The target is a bacterial BAG domain-containing protein: MFINLGNSMSKMNNNGESGNSELKKEYEAYKMLQDWVKTVPKTIKELEKNEETDKLIKYKKQVKLVLQKLEDIKFALENED

The starting antibody Fv, with VH and VL each numbered sequentially: VH: QVQLQHSGGGLEQPGGSLRISCAASGFTFGLFWSSWVRQAPGKGLQWVSTIDYFDDEIHYADSVRGRFTVSRDTSKNMVYLQMNSLRVEDTALYYCVKTQGRTEFWGQGTLVTVSS VL: DIQMTQSPATLSVSPGETVTLSCRASQSVINDVAWYRHKAGQAPMILVSGGGKRASGAPARFSGSGYGTEFTLTITSLQSEDFAVYYCLQTDQFPYTFGQGTKVEVK

This is the structural model for those sequences.
Amino acid sequence: MFINLGNSMSKMNNNGESGNSELKKEYEAYKMLQDWVKTVPKTIKELEKNEETDKLIKYKKQVKLVLQKLEDIKFALENED
Amino acid sequence: QVQLQHSGGGLEQPGGSLRISCAASGFTFGLFWSSWVRQAPGKGLQWVSTIDYFDDEIHYADSVRGRFTVSRDTSKNMVYLQMNSLRVEDTALYYCVKTQGRTEFWGQGTLVTVSS
Amino acid sequence: DIQMTQSPATLSVSPGETVTLSCRASQSVINDVAWYRHKAGQAPMILVSGGGKRASGAPARFSGSGYGTEFTLTITSLQSEDFAVYYCLQTDQFPYTFGQGTKVEVK
């Protein structure tokens, strides 16, 4: 359940994206959080099966925060609007 | 590409029951609020029911509360609407809707017709 | 329940025009109003989410504004696909409620 929010890859350069390492880091964080979210249904089922009610409540709060973070990153990546 | 596939629907008599369903595919991740929205012939859109991604919040329009039940099978990416005690006014095209933040997907709808 | 009232009922306009559609709530919904375009034979498409933010994938010509009980959708430079019925939806409290719709038709 613990997640390490994203070390970025080294800077990538191409014609249209030269020098924008902050955007690259943010995209990589977005992908890492998406991958983490894929694990959520299984983790919820395990916590429910083991009747770990307090951990389940805490975990659901964490999931809501991660989903909010994903939406914020998505909005920033679409920033021309 | 996200796709919402409807099934169920059809013709029923007043007082009868139907279950309609919506299968989702193509999601990068699967934590969406799920809603049912319907449109009766010649009418506007009407919200019917919503269930959140944890089944913690389940809500119904007044006109269907006690008769309709929304549920989900997350292992199959399915959302269901069990419609009991059907009435003629339940005749409508029923849309499945999936929402996360500013992103929202709609199915093409399934027709439910209630008549004697 | 919160009633959402849209005006006008029908709007006749030409392509390329800028139009403003209105939606009034029977009580404050803060800024939890969404806007939809519904073309015949297709599923509705979300244009603007709560807080006036354009929905993901919606064309930039759509913008929403409002707070409390008064809300507007502005469409700049109408395109052919914009001749449709438009709905507002409040999501401040359950039950969620749509307005009755505004039909935008070609003059």

All structures and binding outcomes here come from computation rather than experiment.

## Design 1: VH 31 and VL 56

VH Leu31 to Gly, together with VL Ser56 to Gly, gives a predicted loss of affinity. The starting Fv is the working design for now, and neither it nor the variant can be placed reliably on the target, so contacts cannot explain the loss. In general, glycine removes a side chain and loosens the backbone, which may be costly here in CDR-H1 or CDR-L2.

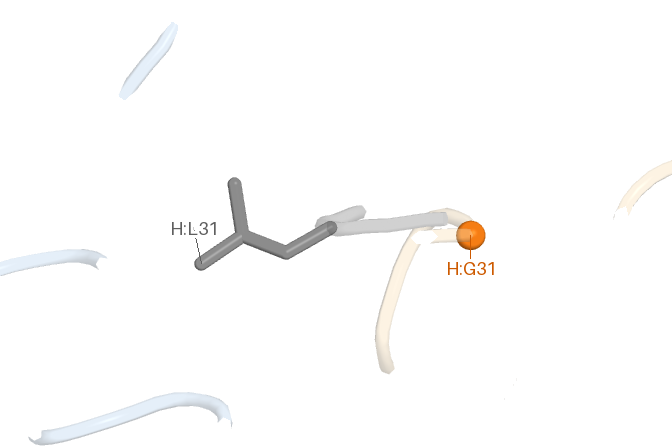
VH Leu31 to Gly, with no target residue near enough to draw; close-ups show old side chains in gray, new ones in orange and target residues in blue. Here and below, any dashes link polar atoms that lie close in one sampled model; the discussion ignores those that don't recur across predictions.

## Design 2: VH 29

With VH Phe29 to Arg, the binder should bind less tightly than the working design. The binding mode remains uncertain. A phenylalanine at this point in CDR-H1 often supports the loop from inside, a job that a charged arginine would probably do poorly.

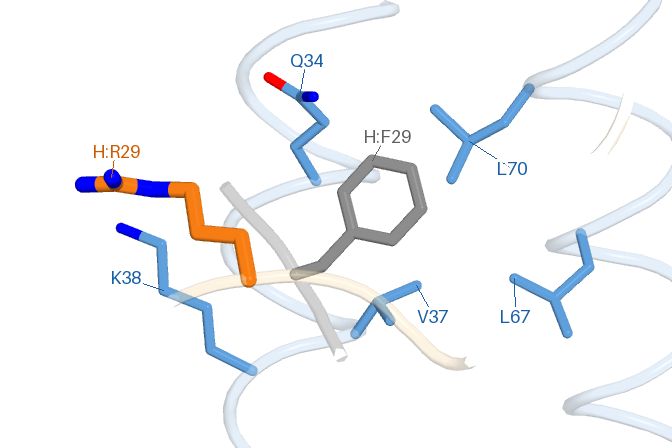
VH Phe29 to Arg, with target Gln34, Val37, Lys38, Leu67 and Leu70.

## Design 3: VH 31

Substituting VH Leu31 to Val lowers predicted affinity. Again there are no trustworthy contacts to compare. Valine stays hydrophobic but is shorter and branches next to the backbone, so leucine's reach or shape may matter.

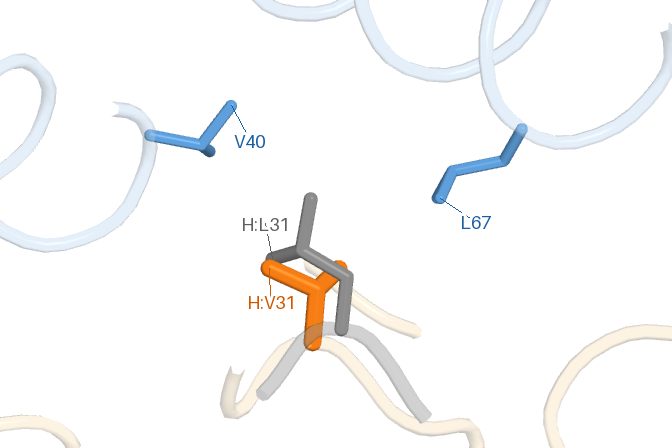
VH Leu31 to Val, with target Val40 and Leu67.

## Design 4: VH 53

VH Tyr53 to Trp brings a predicted loss of affinity. This puts a larger ring system in CDR-H2 and removes a hydroxyl. Extra bulk may be unwelcome there, though without a settled binding mode that is only a guess.

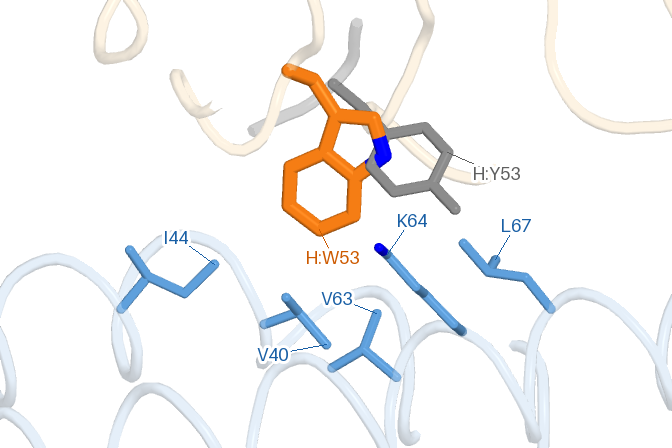
VH Tyr53 to Trp, with target Val40, Ile44, Val63, Lys64 and Leu67.

## Design 5: VH 28, 31 and 54

The binder with VH Thr28 to Tyr, Leu31 to Trp and Phe54 to Glu is expected to bind more weakly than the working design. CDR-H1 gains two large aromatics while CDR-H2 trades one for a negative charge. Their effects cannot be separated, and the placement on the target is still unclear. The starting Fv remains the working design.

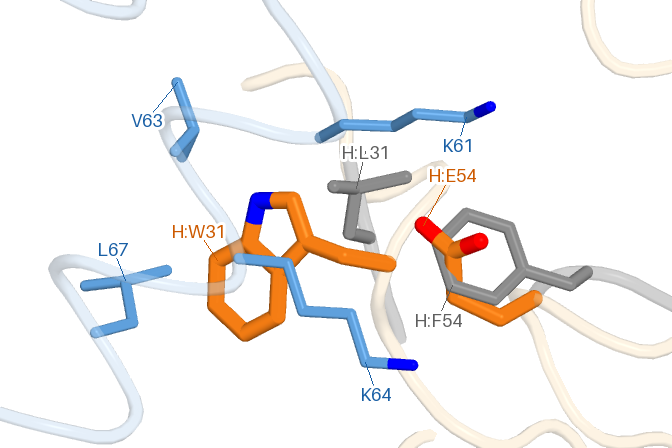
VH Leu31 to Trp and Phe54 to Glu, with target Lys61, Val63, Lys64 and Leu67.

## Design 6: VH 28 and 53

Combining VH Thr28 to Ile with VH Tyr53 to Gln raises predicted affinity, and the complex now has a well-defined arrangement. VH Ile28 grazes target Val37 and Leu67, while VH Gln53 makes light contact with target Lys64 and Leu67.

Isoleucine plausibly suits those aliphatic neighbors better than polar threonine, and a flexible glutamine may be easier to accommodate than a ring. Either substitution could be responsible, and both are carried forward.

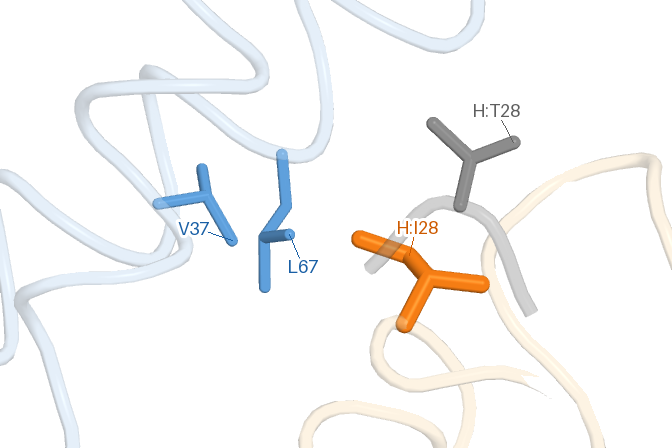
VH Thr28 to Ile, with target Val37 and Leu67.

## Design 7: VH 103

VH Thr103 to His gives a large predicted loss of affinity. In the working design, this CDR-H3 threonine just brushes target Glu71 and Lys74. With histidine, the Fv no longer has a reliable placement. The rigid, polar ring may fit poorly in this arrangement, but such light contacts do not explain so large a drop.

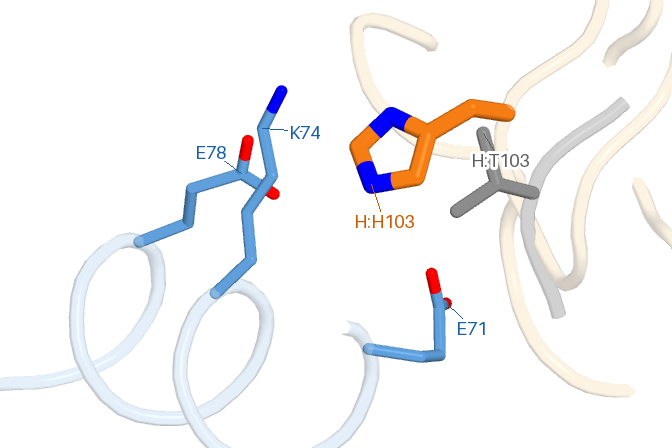
VH Thr103 to His, with target Glu71, Lys74 and Glu78.

## Design 8: VH 53 and 100

With VH Gln53 to Pro and Gln100 to Asn, the binder should bind far more weakly than the working design. Beforehand, VH Gln53 skims target Lys64 and Leu67, and VH Gln100 in CDR-H3 rests against the same leucine. Afterward, the binding mode is undefined. Proline could distort CDR-H2, the shorter asparagine could fall short of the leucine, or both.

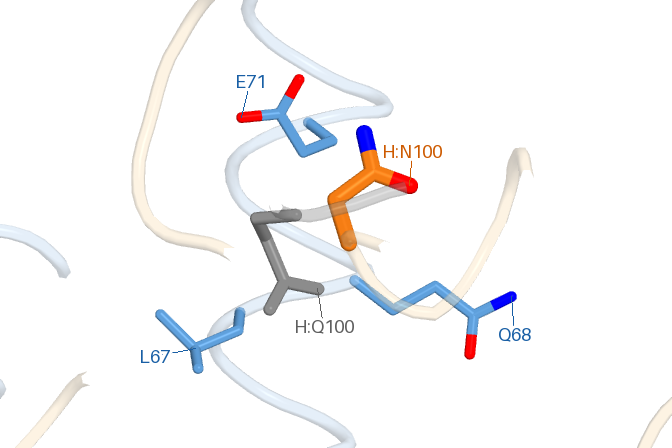
VH Gln100 to Asn, with target Leu67, Gln68 and Glu71.

## Design 9: VH 27 and 56

VH Phe27 to Tyr plus VH Asp56 to Trp sharply decreases predicted affinity. In the working design, VH Phe27 lies against target Val37 and Lys38, and VH Asp56 in CDR-H2 forms a salt bridge with target Lys60. The variant cannot be positioned with confidence. Tryptophan cannot replace that charge pair, which makes it a likely cause, although the added tyrosine hydroxyl may also contribute.

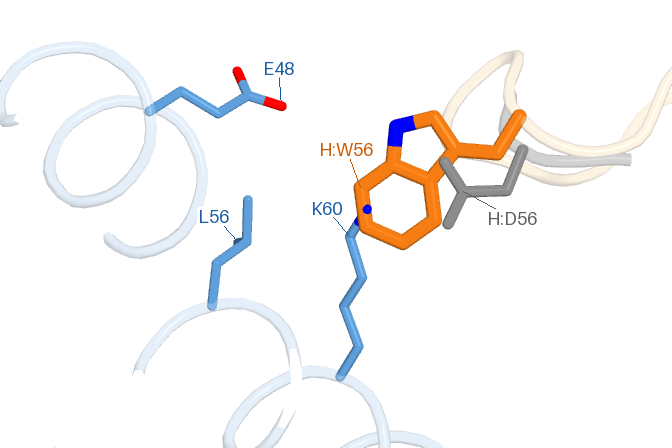
VH Asp56 to Trp, with target Glu48, Leu56 and Lys60.

## Design 10: VH 100 and VL 56

VH Gln100 to Asn with VL Ser56 to Gly produces a large predicted loss. The original glutamine contacts target Leu67 and the serine hydrogen-bonds to target Glu78, whereas the variant has no dependable binding mode. Each substitution has now appeared in two unfavorable pairs. That suggests the glutamine's length and the serine's hydroxyl are useful, but neither is tested alone.

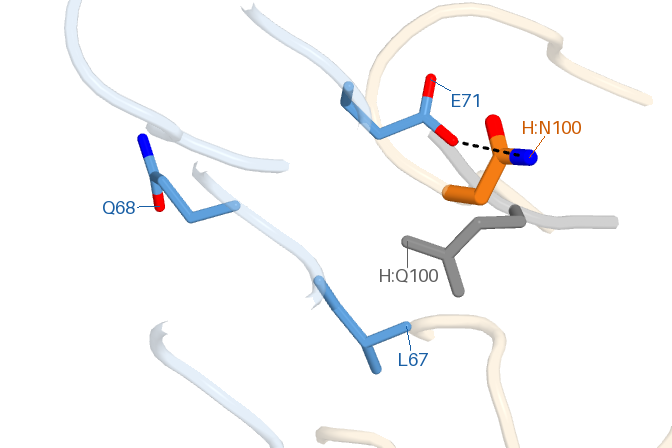
VH Gln100 to Asn, shown alongside target Leu67, Gln68 and Glu71.

## Design 11: VH 27

The binder with VH Phe27 to Trp should bind more tightly than the working design. Tryptophan keeps this CDR-H1 position against target Val37 and Lys38, and its broader ring may cover more of the valine and the lysine's hydrocarbon stem. Elsewhere, VH Phe32 picks up contact with target Phe2, and VL Ser56 gains a hydrogen bond to target Lys74, so some of the benefit may be indirect. VH Trp27 joins the working design.

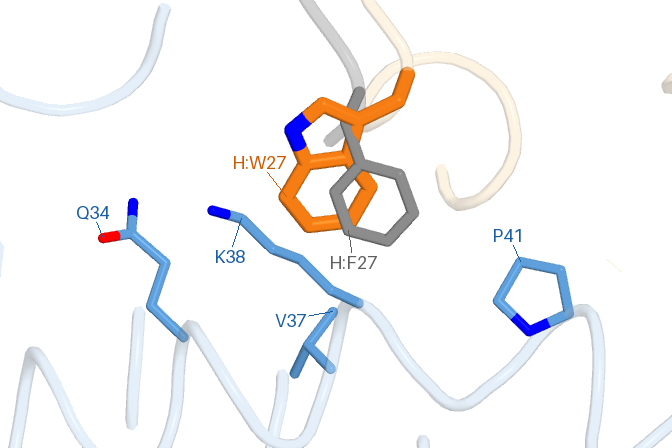
VH Phe27 to Trp, with target Gln34, Val37, Lys38 and Pro41.

## Design 12: VH 32, VH 103 and VL 32

Together, VH Phe32 to Leu, VH Thr103 to Ile and VL Asp32 to Pro increase predicted affinity. VH Thr103, which by now hydrogen-bonds to target Glu71 and Lys74, gives way to an isoleucine nestled against target Phe2, Lys74 and Phe75. VH Leu32 lacks the old ring's contact with target Phe2, and VL position 32 in CDR-L1 has no persistent target contact before or after. VL Ser56 gains contact with target Phe75, while VL Arg54 loses its hydrogen bond to target Asn79.

Added nonpolar contact around target Phe75 may outweigh the lost hydrogen bonds, but no single substitution can take the credit. All three are carried forward.

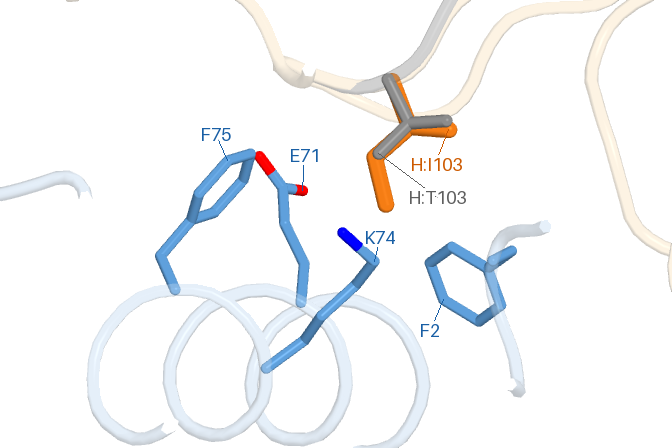
VH Thr103 to Ile, with target Phe2, Glu71, Lys74 and Phe75.

## Design 13: VH 54

VH Phe54 to Arg leads to a large predicted loss of affinity. This CDR-H2 phenylalanine sits among target Ile44, Lys60, Val63 and Lys64, and with arginine the complex loses its defined arrangement. The site offers hydrophobic side chains flanked by positive charges. Arginine probably fills it less well while also repelling the lysines.

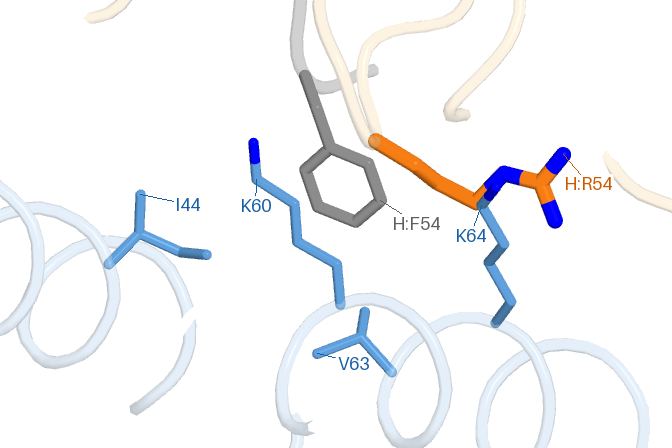
VH Phe54 to Arg, with target Ile44, Lys60, Val63 and Lys64.

## Design 14: VH 103

With VH Ile103 to Tyr, the binder is expected to bind more tightly than the working design. Tyrosine keeps the contacts with target Lys74 and Phe75, gives up Phe2, and adds Glu71 and Glu78. It also hydrogen-bonds to target Glu78 and the backbone of Phe75. A long ring with a polar tip seems well suited to this mixed charged and aromatic stretch of helix.

The Fv shifts as well. VH Trp27 leaves target Val37 and Lys38 for Glu71 and Lys74 and gains a hydrogen bond to target Tyr30, while VH Ile28 loses contact with target Phe2. The gain may therefore partly reflect the new seating. VH Tyr103 is kept.

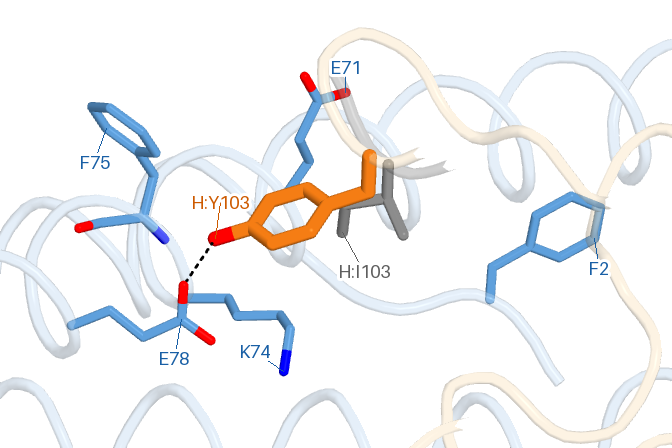
VH Ile103 to Tyr, with target Phe2, Glu71, Lys74, Phe75 and Glu78.

## Design 15: VH 103

Substituting VH Tyr103 to His decreases predicted affinity. Histidine still touches target Glu71, Lys74, Phe75 and Glu78 and hydrogen-bonds to both glutamates, but the bond to the Phe75 backbone is gone. Target Glu71 also loses its hydrogen bond with VH Gln100 and its packing against VH Arg102.

Histidine has now fared worse than both threonine and tyrosine, in different backgrounds, so size alone is an unlikely explanation. Its geometry and polarity may seat CDR-H3 less well. The working design retains tyrosine.

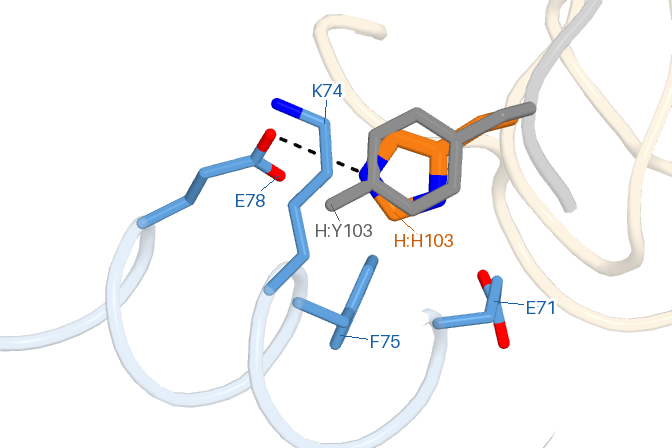
VH Tyr103 to His, with target Glu71, Lys74, Phe75 and Glu78.

## What the predictions favor

The best overall is design 14, with predicted binding far better than the start and a confidently modelled interface. It carries VH Trp27, Ile28, Leu32, Gln53 and Tyr103, plus VL Pro32.

Its sequence: VH: QVQLQHSGGGLEQPGGSLRISCAASGWIFGLLWSSWVRQAPGKGLQWVSTIDQFDDEIHYADSVRGRFTVSRDTSKNMVYLQMNSLRVEDTALYYCVKTQGRYEFWGQGTLVTVSS VL: DIQMTQSPATLSVSPGETVTLSCRASQSVINPVAWYRHKAGQAPMILVSGGGKRASGAPARFSGSGYGTEFTLTITSLQSEDFAVYYCLQTDQFPYTFGQGTKVEVK

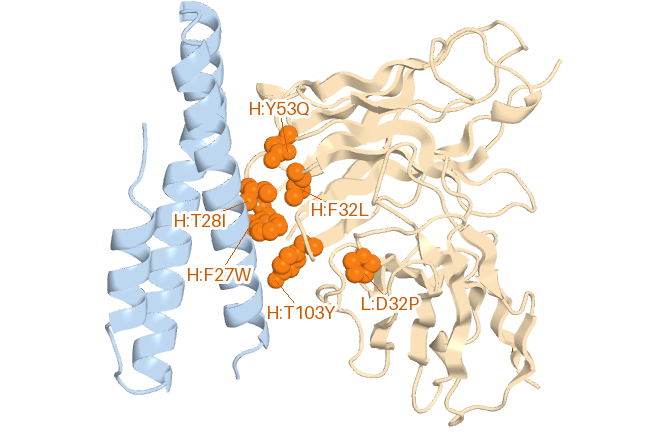
The final complex, with the target in pale blue, the binder in pale orange and side chains that differ from the start as orange spheres.

On this helical surface, the predictions favor hydrophobic coverage supported by well-placed polar groups, mostly from VH. Aliphatic VH Ile28 and Leu31 cover target Leu67, with the latter also reaching target Val40. VH Gln100 spans target Leu67 and Glu71, hydrogen-bonding to the glutamate, and framework VH Thr74 rests against target Pro41. At one end of the site, they favor an aromatic at VH 54 against target Ile44, Val63 and the neighboring lysines, with an acid at VH 56 to pair with target Lys60.

Toward the other end, they favor large aromatics that can also hydrogen-bond. VH Trp27 lies against target Leu70, Glu71 and Lys74 and bonds to Tyr30, while VH Tyr103 runs along the helix from target Glu71 to Glu78. Support comes from the VH Arg102 backbone, bonded to target Glu71, and from small, polar VL Ser56, bonded to target Glu78.

The clearest things to avoid are arginine at VH 54 and histidine at VH 103. Arginine at VH 29, valine at VH 31 and tryptophan at VH 53 are also disfavored, at least in the starting background. With less certainty, since these changes appear only in combinations, the predictions argue against shortening VH Gln100, removing the charge of VH Asp56 or stripping the side chain from VL Ser56.